How can a few protein loops grip a surface that mixes oily side chains with charged and polar ones? Burying the first kind is favorable, while burying the second costs energy unless new partners replace the lost water. Here a nanobody faces that problem on a DUF4440 domain-containing protein from Cytophagales.

Target sequence: MPTTATSIRDEIRRANDTFEASFARGDSAAIARLYTDGGVVLPTGMEPIQGTAGIQAFWQGAMEMGIKQVKLKTREVEELEDTAIELGNYTLFAGNGQQIDQGKYMVVWKEQGGHWKLHQDIWNTNIPAAS

Starting nanobody: QVQLVESGGGLVQAGGSLRLSCAASGSISSLSTMGWYRQAPGKQRELVAAILGRSNTEYADSVKGRFTISRDNAKNTVYLQMNSLKPGDTAVYYCNLKVLDPTGLQRYWGQGTQVTVSS

Structure prediction before any mutation:
Amino acid sequence: MPTTATSIRDEIRRANDTFEASFARGDSAAIARLYTDGGVVLPTGMEPIQGTAGIQAFWQGAMEMGIKQVKLKTREVEELEDTAIELGNYTLFAGNGQQIDQGKYMVVWKEQGGHWKLHQDIWNTNIPAAS
Amino acid sequence: QVQLVESGGGLVQAGGSLRLSCAASGSISSLSTMGWYRQAPGKQRELVAAILGRSNTEYADSVKGRFTISRDNAKNTVYLQMNSLKPGDTAVYYCNLKVLDPTGLQRYWGQGTQVTVSS
Repeated sequence: MPTTATSIRDEIRRANDTFEASFARGDSAAIARLYTDGGVVLPTGMEPIQGTAGIQAFWQGAMEMGIKQVKLKTREVEELEDTAIELGNYTLFAGNGQQIDQGKYMVVWKEQGGHWKLHQDIWNTNIPAAS
Repeated sequence: QVQLVESGGGLVQAGGSLRLSCAASGSISSLSTMGWYRQAPGKQRELVAAILGRSNTEYADSVKGRFTISRDNAKNTVYLQMNSLKPGDTAVYYCNLKVLDPTGLQRYWGQGTQVTVSS
């Protein structure tokens, strides 16, 4: 079988597909496994959250608060040897299918155990603050 | 620590209206769920209305069309406009906040405000 190099963009798309599907079925453990062991999420309004257990608890809390679907759209990927930087847009939906948030994200990807995983994950909303 | 302060309860005749308010102290994330639950004597606490983020609302079937939940995120305040009140709406109404912090989902409750609807 010829060795086919899978592009980092293809691996990122597959990981994002898994993220979306896992979120839709309420599987926060599956989401946490998409991050590196030392992975970190950087949500607005709180301290950074590092590590598998913390990341799982965060996404579990998001699901329990009422977010039922996440849609991720990759815009750009820059590959730098063992690191990739993804810029993209996200949309969040409630259980009734209504859009409740839309914004942008940046993810630093690292290879761990032969797989590309989310290492640093930051996002913020495009929805203007109320005045 | 977040504290919730409710106001606006009281005694009202059937068919009347009341507006409940609940202000949350401190800074909270704009992506949070605020809502109202109620508990009549001898019954379990039940959801009345909730609002996730700016405008995603959910209502108990028994109040749809009569109650409206709204939110002023700048003031961290949730409102419940209650119209066409019925004696069956009599209960203690509790404000609820669900918000994320680094340890997961945190839930806060107000002290409750009595709503009494006379026939």

Residues are numbered sequentially along each chain, without an antibody numbering scheme. All structures and outcomes here are computed, not measured. Each round makes its changes in the reference, the best design so far, and is compared with it.

Round 1. What happens with S30→R and S32→N in the binder's CDR1 loop?

Prediction: The pair is predicted to improve binding and becomes the reference. S30 has no steady partner, whereas R30 forms a salt bridge with target D101 and a hydrogen bond to target T125. Position 32 only grazes target M65 either way, so arginine's reach and charge are the likelier cause.

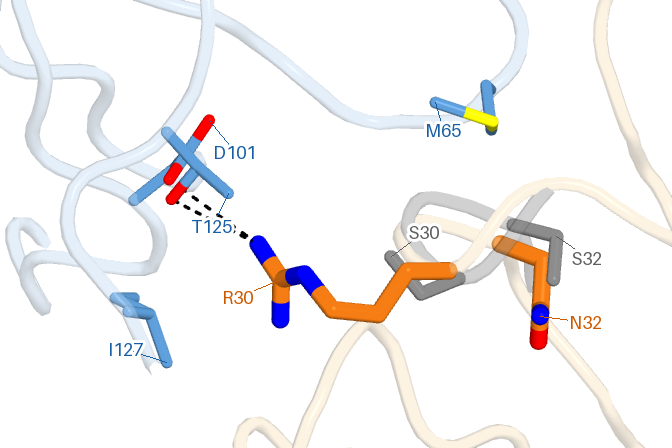
S30→R and S32→N near target M65, D101 and T125, with old side chains gray, new ones orange and target residues blue. Here and below, any dashes link polar atoms that lie close in one sampled model; the discussion ignores those that don't recur across predictions.

Round 2. How does the binder fare with N56→T in CDR2 and G104→F in CDR3?

Prediction: It is far less likely to bind, by the model, and the reference stays. N56 lies against target A94, Q98 and I100 and hydrogen-bonds to N96 and Q98, while G104 skims target A57. The variant cannot be placed reliably, leaving the cause open, though a ring may not fit where glycine sits.

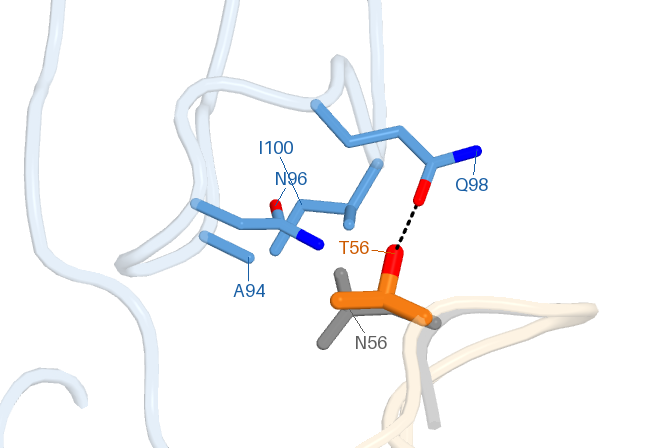
N56→T beside target A94, N96, Q98 and I100.

Round 3. What follows from R30→I in CDR1 and L52→M in CDR2?

Prediction: The complex is predicted to be strongly destabilized, so neither is kept. M52 rests on target G66 and I100 just as leucine does, but uncharged I30 gives up the links to target D101 and T125, plausibly the larger cost. Binder S55 also loses a hydrogen bond to target Q98.

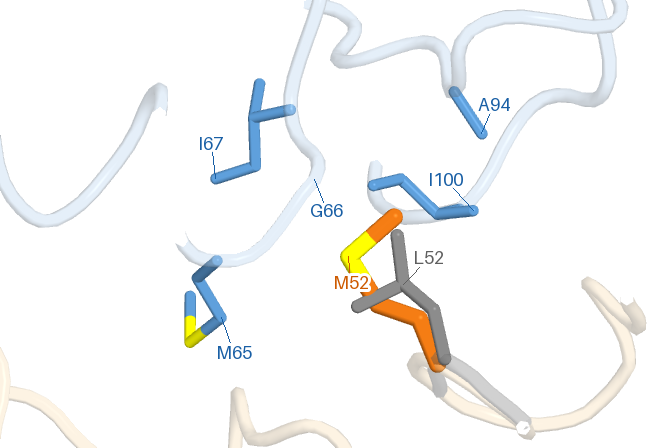
L52→M among target M65, G66, I67, A94 and I100.

Round 4. What about L31→F in CDR1 with N56→S?

Prediction: These changes are predicted to impair binding and are dropped. Both L31 and F31 touch target M65, but the ring trades target I67 for L92 and D101. S56 retains only target Q98, and binder S55 loses its hydrogen bond there. Either change could be responsible.

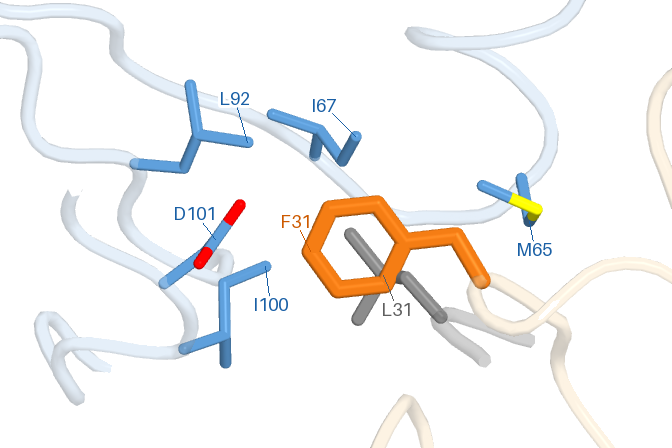
L31→F among target M65, I67, L92, I100 and D101.

Round 5. Where do N56→A and, in CDR3, T103→S lead?

Prediction: The model finds this design more likely to bind, and it becomes the reference. A56 gives up asparagine's hydrogen bonds and touches only target Q98, while position 103 still just brushes target A57. Binder L52 gains target M65 and I67, so a smaller neighbor may let it settle closer.

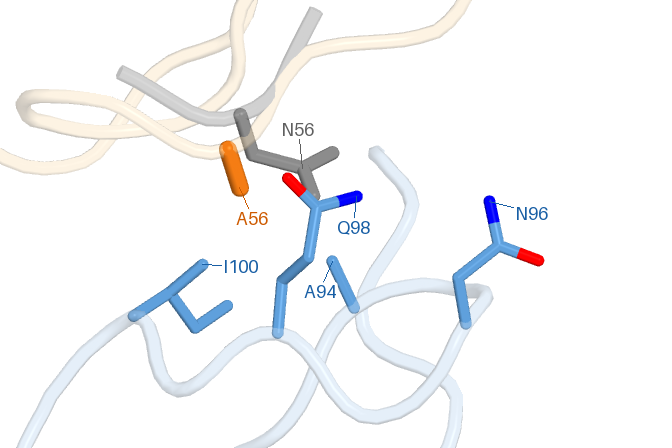
N56→A beside target A94, N96, Q98 and I100.

Round 6. What is the effect of S55→R in CDR2 and L105→S in CDR3?

Prediction: The pair is predicted to destabilize the complex and is discarded. Position 55 hardly meets target Q98 with either side chain. L105 covers G61, E64 and M65 on a target helix, whereas serine touches G61 and hydrogen-bonds to E64. That bond probably cannot repay the lost nonpolar cover.

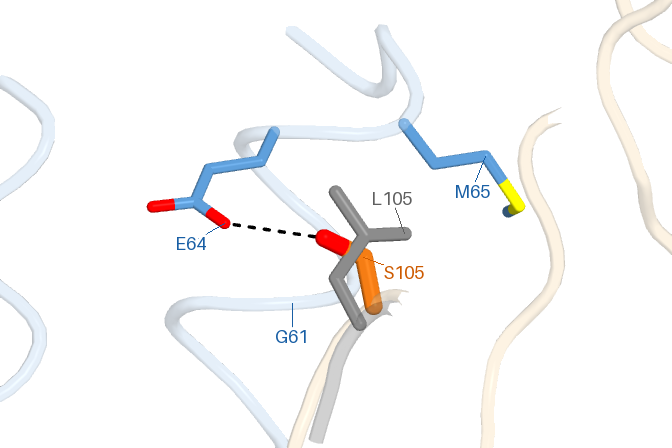
L105→S against target G61, E64 and M65.

Round 7. Suppose leucine enters CDR2 and CDR3, through A56→L and P102→L?

Prediction: Binding is predicted to be severely impaired, and the reference stands. A56 sits against target Q98, and P102 against target M46 and I49. The variant has no dependable pose, so crowding at 56 and the loss of proline's rigidity remain guesses.

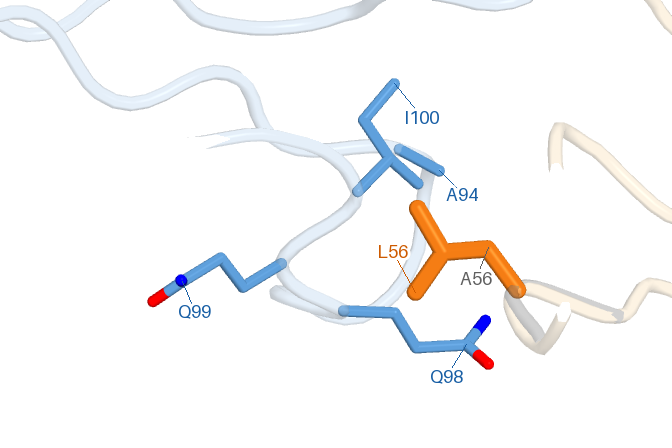
A56→L laid onto the earlier design's pose, near target A94, Q98, Q99 and I100.

Round 8. How do L100→H and L105→A play out in CDR3?

Prediction: By the model, the variant is less likely to bind, and it is set aside. H100 keeps leucine's contacts with target F58, G61, A62 and M65, adding M46 and hydrogen bonds to the backbone of F58 and A62. A105 reaches only target G61. Burying polar histidine, uncovering target E64 and M65, or both may outweigh the new bonds.

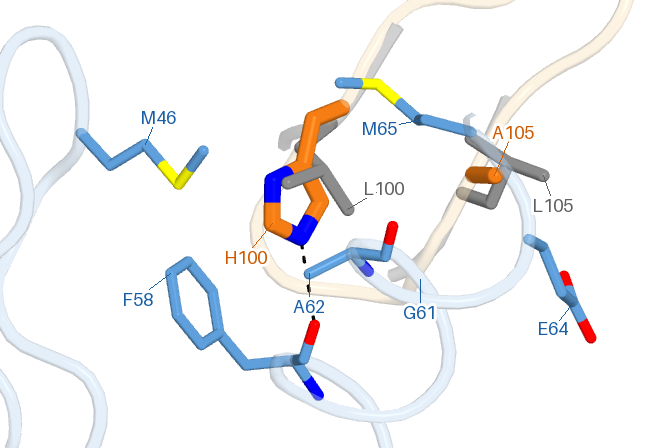
L100→H and L105→A against target M46, F58, G61, A62, E64 and M65.

Round 9. What comes of T57→S in CDR2 and K98→I in CDR3?

Prediction: A large destabilization is predicted, and both are rejected. S57 lacks threonine's backbone hydrogen bond to target Q98, while I98 touches target M65 as lysine does. Binder R54 also leaves target I127, and binder R107 loses its salt bridge to target E64, suggesting that the loops shift.

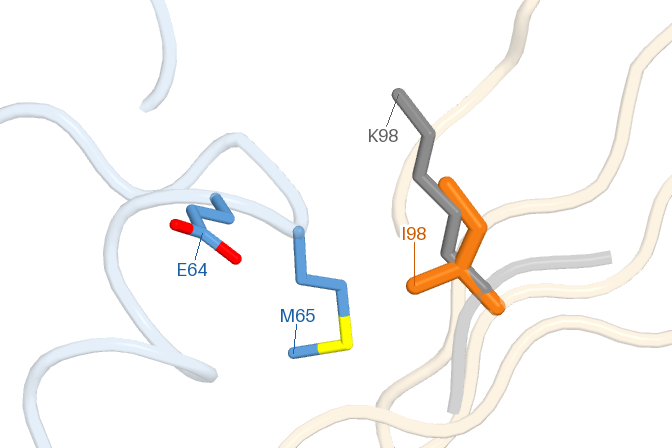
K98→I near target E64 and M65.

Round 10. And P102→W with L105→H, both in CDR3?

Prediction: This design is much less likely to bind, by the model, so the reference holds. Unlike proline, W102 misses target M46, lying on I49, G54 and A57. H105 keeps none of leucine's contacts, and binder L100 loses target G61. The rings may pry the loop off the helix.

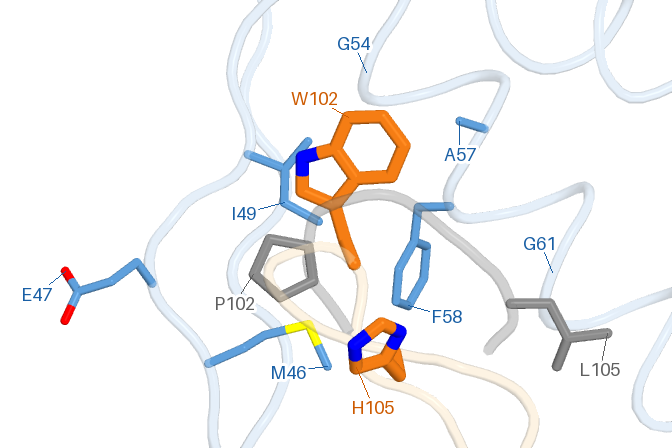
P102→W and L105→H near target M46, I49, G54, A57 and G61.

Round 11. What do V99→Y and G104→V do in CDR3?

Prediction: They are predicted to impair binding greatly and are not kept. V99 and G104 only skim target M65 and A57, respectively, and the variant yields no trustworthy pose. As in round 2, glycine's small size or backbone freedom may matter, though neither round isolates it.

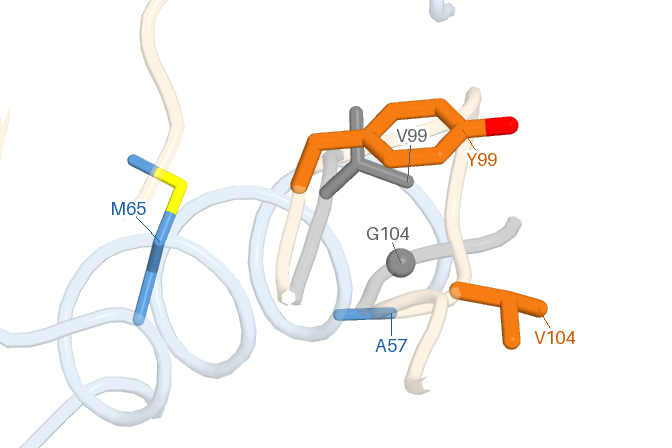
V99→Y and G104→V near target A57 and M65.

Round 12. How does CDR3 respond to D101→V and S103→H?

Prediction: Predicted binding is essentially unchanged, and the reference remains. Before and after, binder position 101 scarcely touches target M46 and F58, and 103 scarcely touches target A57. Such peripheral positions seem to tolerate quite different chemistry.

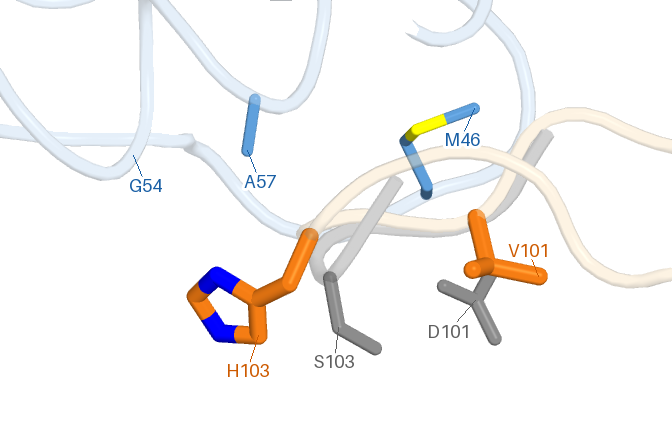
Binder D101→V and S103→H near target M46, G54 and A57.

Round 13. What results from V99→N, L105→M and R107→E in CDR3?

Prediction: The three together are predicted to stabilize the complex and form the new reference. Flexible M105 covers target G61, E64 and M65 as leucine does. N99, replacing a marginal valine, has no steady partner, and E107 forfeits the salt bridge to target E64. Binder R30 regains target D101 and T125, contacts that have lapsed since round 1, while binder L31 and L52 leave target M65. The binder may seat differently, but no single change can be credited.

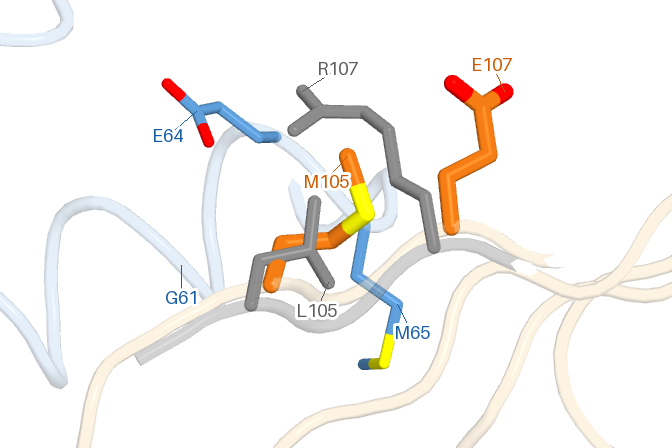
L105→M and R107→E beside target G61, E64 and M65.

Round 14. What if L52→R in CDR2 accompanies D101→G in CDR3?

Prediction: Impaired binding is predicted, and the pair is dropped. R52 meets target G66 and I100 as leucine does, but brings charge to a nonpolar patch. Binder position 101 stays peripheral, yet glycine may loosen the loop, since binder L100 loses target M46.

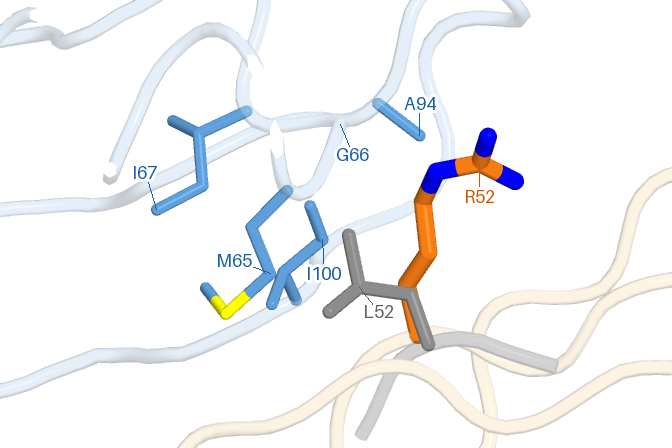
L52→R among target M65, G66, I67, A94 and I100.

Round 15. How do L52→I and A56→T in CDR2 combine with G104→V in CDR3?

Prediction: The model makes binding far less likely, and the reference is retained. I52 keeps target G66 and I100, and T56 adds target I100 and a hydrogen bond to the backbone of Q99. However, V104 loses glycine's light touch on the target helix, and binder R30 loses target D101 and T125. Replacing G104 is again a suspect.

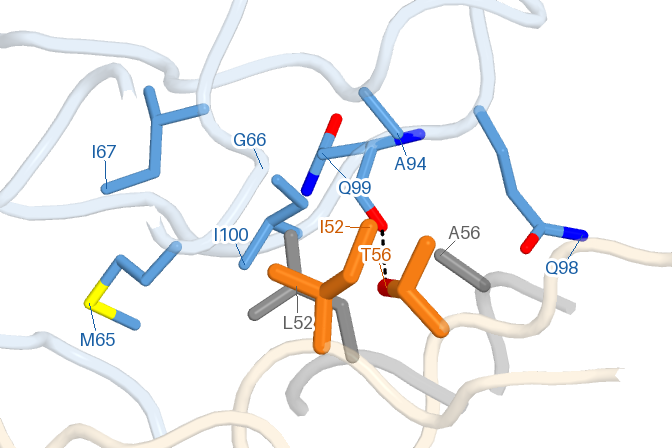
L52→I and A56→T near target G66, I67, Q98, Q99 and I100.

The best design is that of round 13, carrying S30→R, S32→N, N56→A, V99→N, T103→S, L105→M and R107→E. By the model, it is far more likely to bind than the start, with a confidently placed interface.

Final nanobody: QVQLVESGGGLVQAGGSLRLSCAASGSISRLNTMGWYRQAPGKQRELVAAILGRSATEYADSVKGRFTISRDNAKNTVYLQMNSLKPGDTAVYYCNLKNLDPSGMQEYWGQGTQVTVSS

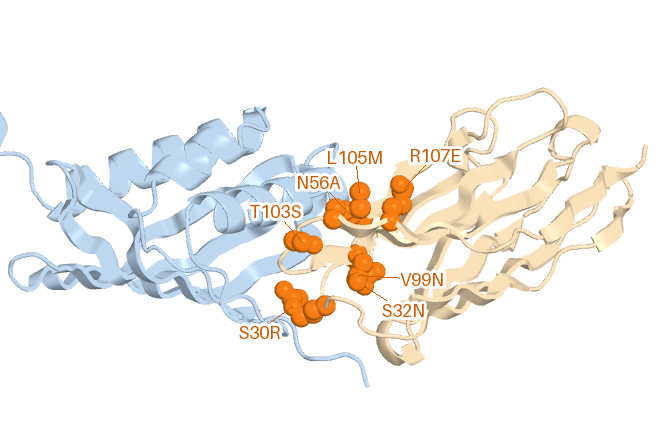
The whole final complex, with the target pale blue, the binder pale orange and side chains that differ from the start as orange spheres.

What does this target want? Since changes always come in groups, each preference is an inference. The predictions favor nonpolar cover from CDR3: L100 over target M46, F58, G61, A62 and M65, P102 against target M46 and I49, and leucine or methionine at 105 along the helix. They favor a long, positive side chain at 30 for target D101, leucine at 52 for target G66 and I100, and alanine at 56 beside target Q98. Binder L31, T33, R54, T57 and K98 complete the interface.

The predictions disfavor replacing binder G104, enlarging P102, shortening 105 or putting polar groups on the nonpolar patches. Binder positions 101 and 103 appear more forgiving, and the salt bridge to target E64 appears dispensable. Added hydrogen bonds alone do not assure better predicted binding.